# Substitutions in a nanobody directed at a DUF4440 protein

An arginine on a helix, with proline, cysteine and leucine side chains nearby, marked the site on the DUF4440 domain-containing protein of Zhenhengia yiwuensis that this nanobody (VHH) was modelled against. The site also spanned several strands and loops. All structures and binding effects below were computed and would need experimental confirmation.

Target sequence: MEVEELILTLEERLLNPEVRCSKQQLEELLDGEFVEFCSSGNIYIYDKDKVIDTQINLEVHNWRILDFKIKWISKECILATYMLVKYSMETKKYSLRSSIWRKQDLKWKMIFHQGTKINE

Starting nanobody: QVQLVESGGGSVQAGGSLRLSCAASGNTDSINAMGWFRQGPGKEREGVASIELDFGITYYTDSVKGRFTISQDNAKNTIYLQMNSLKPEDTAMYFCAGRAPEFPMTMTVEDVDYWGRGTQVTVSS

A model of the two together, with the target as the first chain:
């Protein structure tokens, strides 16, 4: 699997609600130094020990990644950029996304994420 | 800045039902999840239920599964907690909470960005 396809797969996993509700799966994908710049202007600092497992039943899952691209920043660091479309009934919500992935011990983990919502 | 206002608390006998509401105002497009926490006498604040606003995905603590239902209105500015089969141990101050990050989706006390003032629920034997 080429690296671009691998990183896309990892981004898609993080968008999956089952993954985002799992302490173990988040630990596999998020670096211990993970930080998110939220659209609210808040900064979220990830602490794996404070994540609580939850169980969910997901019947419908409506989003899509468009225009996915990677850029090598270094041999062990990738910038991923894409557009995310979330579908809700008769509307679409768009956002531009950037993530930084770092390779440690043969595994890619996300260290940074930011979304910029697009007004319609 | 987001403001959260709870309503619907009160007193009920065991086995009864109550419905809580929480209305969000301000920059509500900036929150990705809302939920309910509660704090009983002499206890730490604990999560009860939450809903991810874009997908409508819900979470419940084990002690309320099957009895409580969280939901949202079409405008996604108001969430509800339908509480059925209430027990005396459900007695607590119930707080609405709002959370800004997308990752992770789970909501803990330390991850909450916006709190409501709370509404009291009292369940008598």
């Amino acid at each position: 699997m080429e690296v671009e396809e691998l990183i896309l797969t990892l981004e898609e996993r993080l968008l999956n609600p089952e993954v985002r509700c799992s302490k173990q799966q988040l630990e596999e994908l998020l670096d211990g130094e993970f930080v998110e710049f939220c659209s609210s202007g808040n900064i979220y600092i990830y602490d794996k020990d404070k994540v609580i497992d939850t169980q969910i039943n997901l019947e419908v899952h409506n989003w899509r990644i468009l225009d996915f691209k990677i850029k090598w920043i270094s041999k062990e660091c990738i910038l991923a950029t894409y557009m995310l479309v979330k579908y809700s009934m008769e509307t679409k919500k768009y956002s531009l996304r950037s993530s930084i992935w770092r390779k440690q011990d043969l595994k890619w983990k996300m260290i940074f994420h930011q979304g910029t919502k697009i007004n319609e | 800045q987001v403001q959260l206002v709870e309503s619907g608390g009160g007193s009920v006998q065991a086995g009864g039902s109550l419905r809580l509401s929480c209305a969000a105002s301000g920059n509500t497009d900036s929150i990705n999840a809302m939920g309910w926490f509660r704090q009983g006498p002499g206890k730490e604040r604990e999560g009860v239920a939450s809903i991810e606003l874009d997908f409508g995905i819900t979470y419940y603590t084990d002690s309320v599964k099957g009895r409580f239902t969280i939901s949202q209105d079409n405008a996604k500015n108001t969430i509800y907690l339908q509480m059925n089969s209430l027990k005396p141990e459900d007695t607590a101050m119930y707080f609405c909470a709002g959370r800004a990050p997308e990752f992770p989706m789970t909501m803990t006390v330390e991850d909450v960005d916006y709190w409501g003032r709370g509404t009291q629920v009292t369940v008598s034997s």

Numbering is sequential along each chain and follows no antibody scheme. Each trial made one substitution in the parent, meaning the best nanobody up to that point.

## Trial 1: Met105 to Glu

Met105 in CDR3 lay against target Pro17, Arg20 and Cys21, with a backbone hydrogen bond to Arg20. Upon substitution with Glu, the complex was predicted to form less readily. No reliable binding geometry emerged, perhaps because a charge suited this partly nonpolar patch poorly.

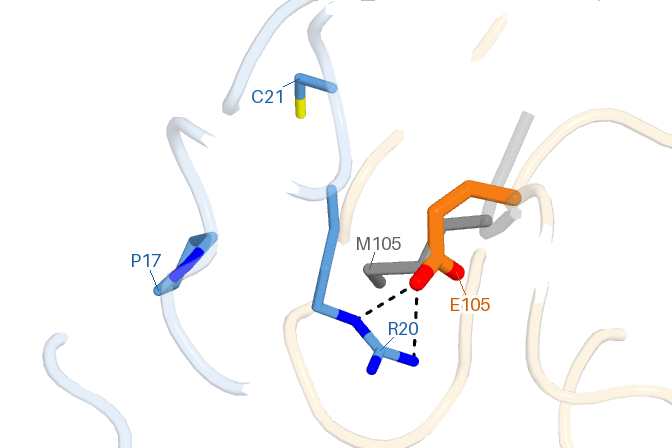
Met105 to Glu beside target Pro17, Arg20 and Cys21, with the old side chain gray, the new one orange and target residues blue. Here and below, any dashes link polar atoms that lie close in one sampled model; only those that persist from model to model count as bonds in the text.

## Trial 2: Glu102 to Asp

Glu102 in CDR3 formed salt bridges with target Lys86 and Arg97 and a backbone hydrogen bond to Glu36. The predictions for Asp pointed to a loss in affinity. The variant could not be placed with confidence. Asp preserved the charge but may have been too short to reach the basic partners.

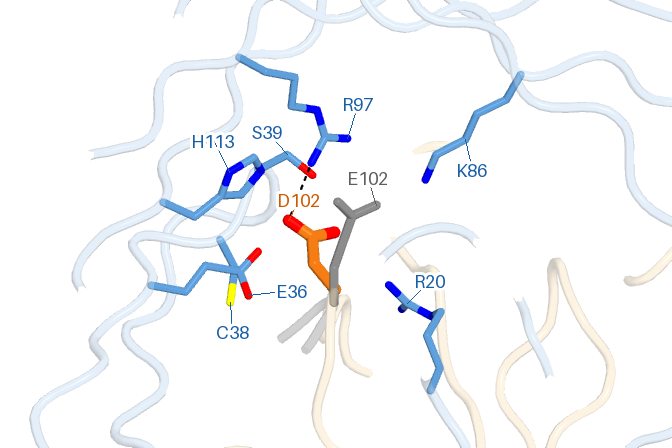
Glu102 to Asp, with target residues including Glu36, Lys86 and Arg97.

## Trial 3: Ala100 to Leu

Ala100 in CDR3 rested on Cys38 in a target strand. The computed effect of Leu on affinity was detrimental. Its binding mode was uncertain, and there may have been too little room for a branched side chain.

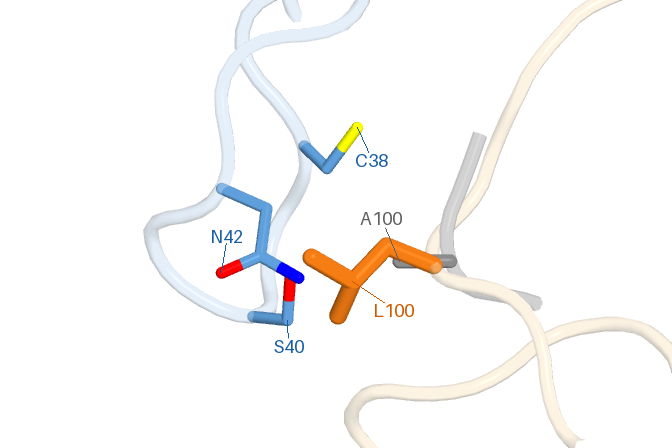
Ala100 to Leu, overlaid on the parent's pose, with target Cys38, Ser40 and Asn42.

## Trial 4: Phe103 to Asn

Phe103 in CDR3 sat among target Leu14, Arg20, Phe34 and His113, with a backbone hydrogen bond to Glu36. For modelled binding, Asn was detrimental. No dependable pose was found, plausibly because a small amide could not fill the aromatic ring's pocket.

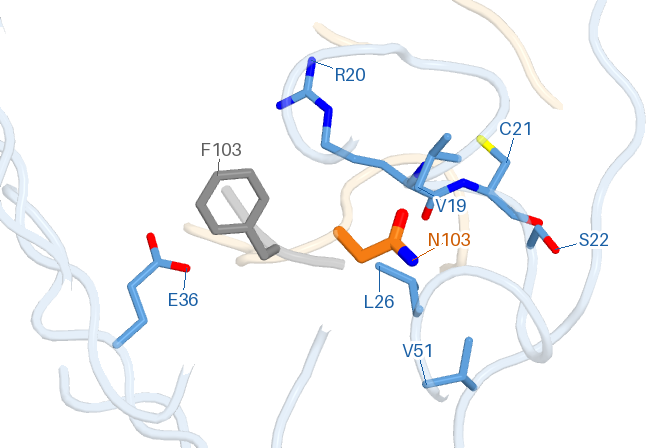
Phe103 to Asn, overlaid on the parent's pose, near target Arg20, Leu26 and Glu36.

## Trial 5: Pro101 to Lys

Pro101 in CDR3 contacted target Cys38 and Tyr44. The Lys variant was expected to bind worse. Its position on the target was unresolved, and a long, charged side chain may have fitted poorly against these strand residues.

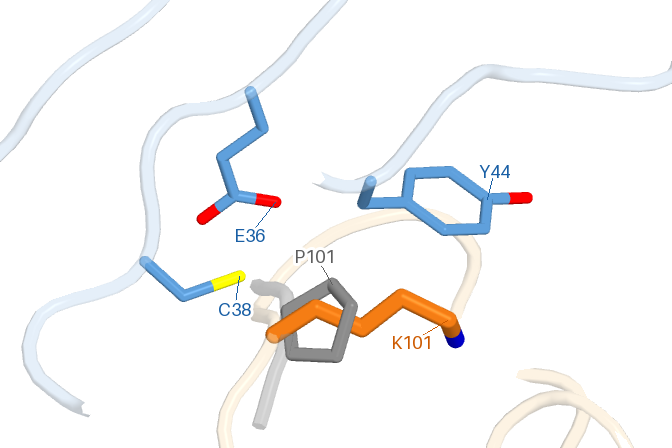
Pro101 to Lys, with target Glu36, Cys38 and Tyr44.

## Trial 6: Pro101 to Ala

The same proline, lying against target Cys38 and Tyr44, was changed to Ala. Predicted binding improved greatly, and the variant became the parent. Ala101 kept only the Tyr44 contact. Elsewhere, binder Glu110 gained a salt bridge to target Lys50 and binder Asp54 met target Trp63, while binder Tyr59 left target Thr54. Removing the proline ring may have let the loop settle without adding the bulk or charge of Lys.

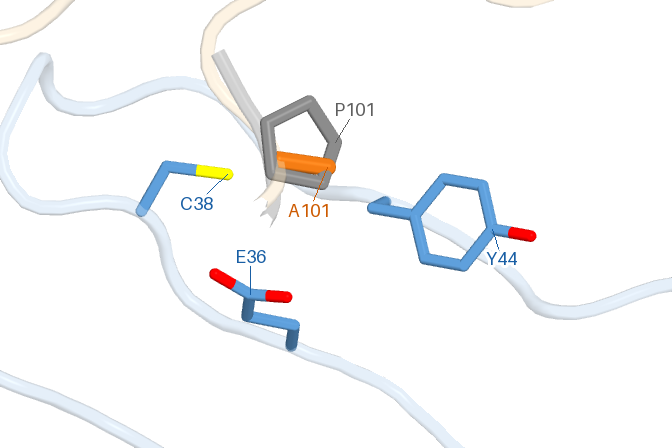
Pro101 to Ala, with target Glu36, Cys38 and Tyr44.

## Trial 7: Ser30 to Asp

Ser30 in CDR1 touched target Ser40. Upon substitution with Asp, the modelled complex formed much more readily, and the change was carried forward. Asp30 kept that contact and added a salt bridge to target Lys117, a likely source of the gain. The interface also shifted: binder Glu52 paired with target Arg20, binder Phe55 reached Leu15 and Arg20, and binder Met105 left Pro17 and Arg20.

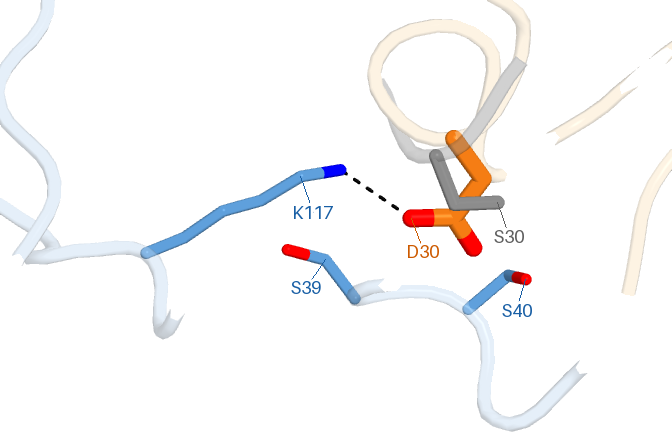
Ser30 to Asp, with target Ser39, Ser40 and Lys117.

## Trial 8: Gly56 to Ala

Gly56 in CDR2 made a backbone hydrogen bond to target Asn57. The calculations for Ala suggested no real difference in affinity, so Gly stayed. The bond persisted, and the added methyl group found no new partner.

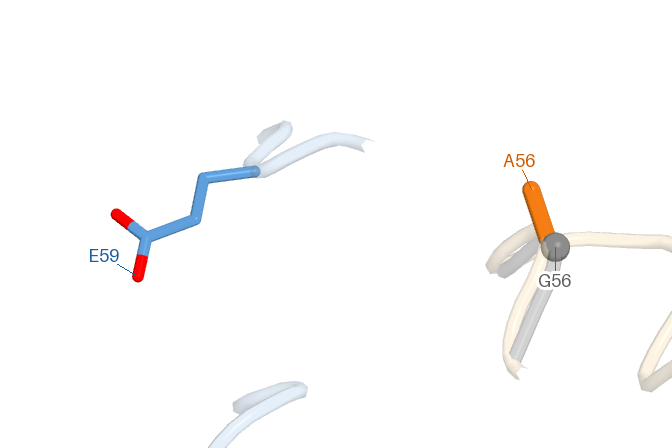
Gly56 to Ala, with target Glu59.

## Trial 9: Asp113 to Gly

Asp113 in CDR3 lay against target Asn42 and hydrogen-bonded to it. The predicted effect of Gly on affinity was strongly detrimental. Gly113 only grazed Asn42, and despite some new CDR3 contacts, the links from binder Glu52 and Phe55 to target Arg20 disappeared. Losing a polar anchor while adding flexibility may have unsettled the wider interface.

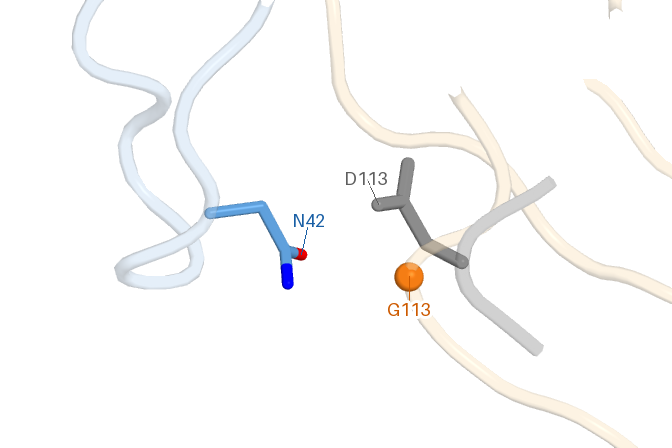
Asp113 to Gly, with target Asn42.

## Trial 10: Thr108 to Ala

Thr108 in CDR3 leaned on target Lys50. For computed binding, Ala was neutral and was not adopted. It retained the contact, and binder Glu110 also packed against Lys50, so the threonine hydroxyl seemed dispensable.

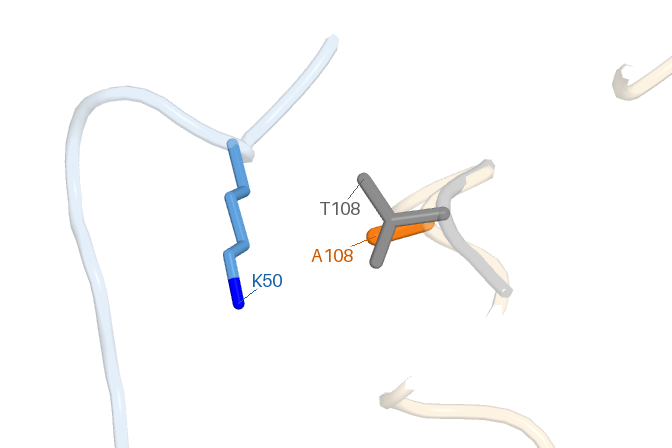
Thr108 to Ala, with target Lys50.

## Trial 11: Glu102 to Arg

In this parent, Glu102 bridged to target Lys86 and Arg97, lay near the acidic Glu36, and made backbone hydrogen bonds to Arg20 and Glu36. The Arg variant was predicted to bind far worse. It reached target Leu15 and hydrogen-bonded to His113, but lost the salt bridges and brought positive charge close to Arg20 and Arg97. Together with the Asp result, this suggested a need for both negative charge and length.

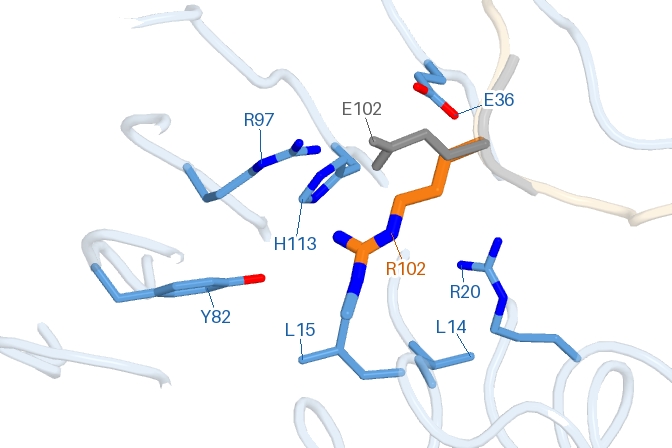
Glu102 to Arg, with target residues including Leu15, Arg20, Arg97 and His113.

## Trial 12: Thr58 to Phe

Thr58 in CDR2 shared a backbone hydrogen bond with target Gln55. Modelled binding after the change to Phe improved, and this variant became the parent. Phe58 kept the bond and packed along target Gln55, Ile56 and Asn57. The ring's coverage of this loop apparently outweighed the loss of binder Gly56's hydrogen bond to Asn57.

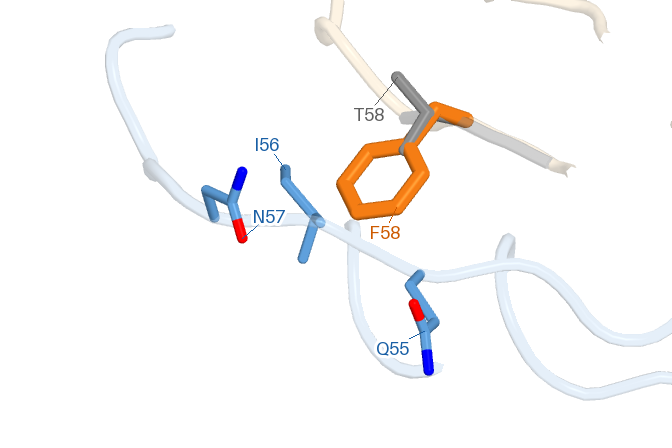
Thr58 to Phe, with target Gln55, Ile56 and Asn57.

## Trial 13: Met105 to Gln

Binder Met105 now lay against target Ile52 and Thr54, with a backbone hydrogen bond to Ile52. Upon substitution with Gln, the complex was expected to form less readily. Gln105 lost these contacts and merely brushed target Ile45 and Val51, while binder Asp54 lost its salt bridge to target Lys86. Although its surroundings had changed since the Glu trial, the position again appeared to prefer a nonpolar side chain.

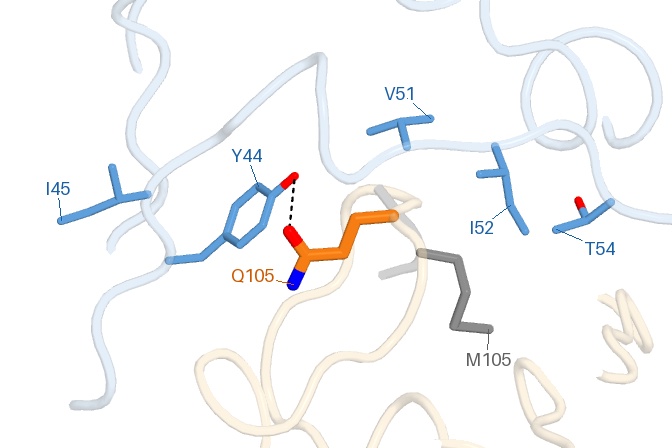
Met105 to Gln, with target residues including Ile45, Val51, Ile52 and Thr54.

## Trial 14: Asn32 to His

Asn32 in CDR1 made only marginal contact with target Lys86. The predictions for His indicated essentially unchanged affinity, and Asn was retained. His32 skimmed target Ser39 and Lys86, consistent with a peripheral role. Binder Asp29 lost its backbone hydrogen bond to target Lys117 at no evident cost.

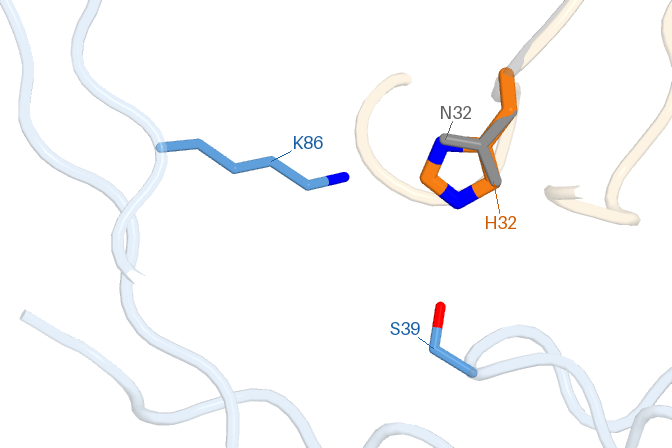
Asn32 to His, with target Ser39 and Lys86.

## Trial 15: Arg99 to Lys

Arg99 in CDR3 scarcely reached target Tyr44. The modelled effect of Lys on affinity was detrimental. Lys99 packed on Tyr44, but binder Pro104 left target Leu30, and binder Thr106 displaced Met105 as a partner of target Ile52. Arg99 may therefore have supported the loop's shape, though the contacts did not establish this.

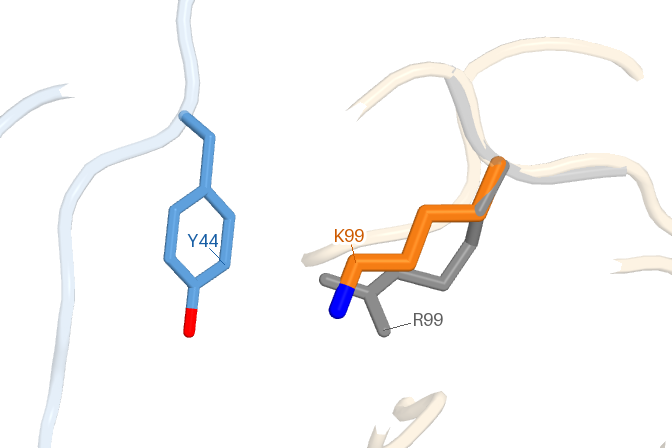
Arg99 to Lys, with target Tyr44.

## Trial 16: Asp29 to Glu

Asp29 in CDR1 formed a salt bridge with target Lys93 and a backbone hydrogen bond to Lys117. For predicted binding, Glu was neutral and was not kept. Both interactions survived, and the longer side chain approached the like-charged target Glu120. Either acid seemed adequate here.

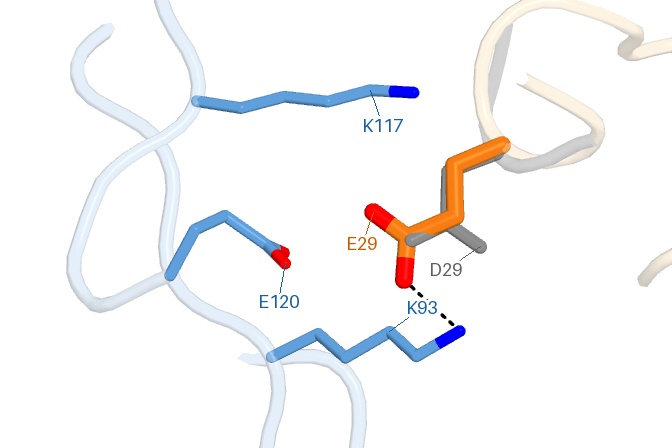
Asp29 to Glu, with target Lys93, Lys117 and Glu120.

## Trial 17: Tyr59 to Ile

Tyr59 in CDR2 rested against target Ile52. The Ile variant was computed to bind worse, so the parent stood. Ile59 kept that contact and added target Thr54, which left the decline unexplained.

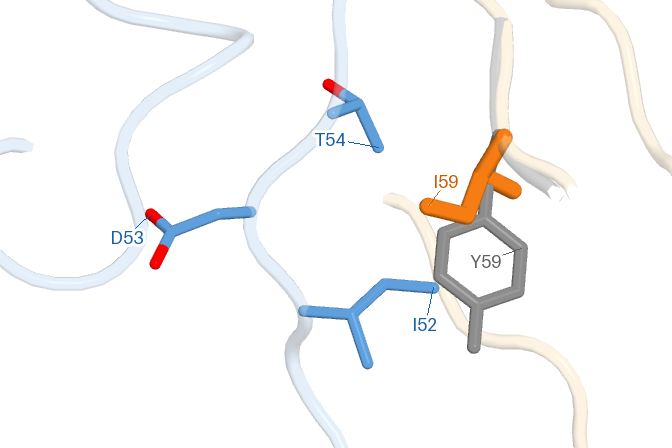
Tyr59 to Ile, with target Ile52, Asp53 and Thr54.

## The resulting design and the target's preferences

The best design carried Pro101 to Ala, Ser30 to Asp and Thr58 to Phe. Its interface was modelled with confidence, and its predicted binding far exceeded that of the starting nanobody.

Final nanobody: QVQLVESGGGSVQAGGSLRLSCAASGNTDDINAMGWFRQGPGKEREGVASIELDFGIFYYTDSVKGRFTISQDNAKNTIYLQMNSLKPEDTAMYFCAGRAAEFPMTMTVEDVDYWGRGTQVTVSS

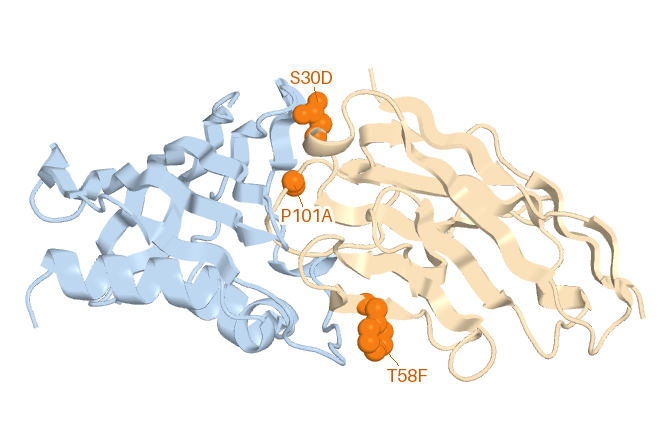
The whole final complex, with the target pale blue, the nanobody pale orange and side chains that differ from the start as orange spheres.

The predictions favored a nonpolar CDR3 core. Binder Phe103 occupied the pocket of target Leu14, Phe34 and His113, and binder Met105 covered target Ile52 and Thr54. Binder Pro104, never varied, lay among target Leu26, Leu30, Tyr44, Tyr46 and Val51. Small alanines suited binder positions 100 and 101, over target Cys38 and Tyr44. In CDR2, aromatic side chains were preferred at 58, along the target's Gln55 to Asn57 loop, and at 59.

Around this core, the models favored acidic binder residues: a full-length Glu102 for target Lys86 and Arg97, Asp30 for Lys117, either acid at 29 for Lys93, and Asp113 to hydrogen-bond with Asn42. The tested changes at binder positions 32, 56 and 108 made little difference. The predictions argued against polar replacements at 103 or 105, long or bulky side chains at 100 or 101, shortening or reversing the charge of Glu102, Gly at 113, and even the conservative exchange of Arg99 for Lys.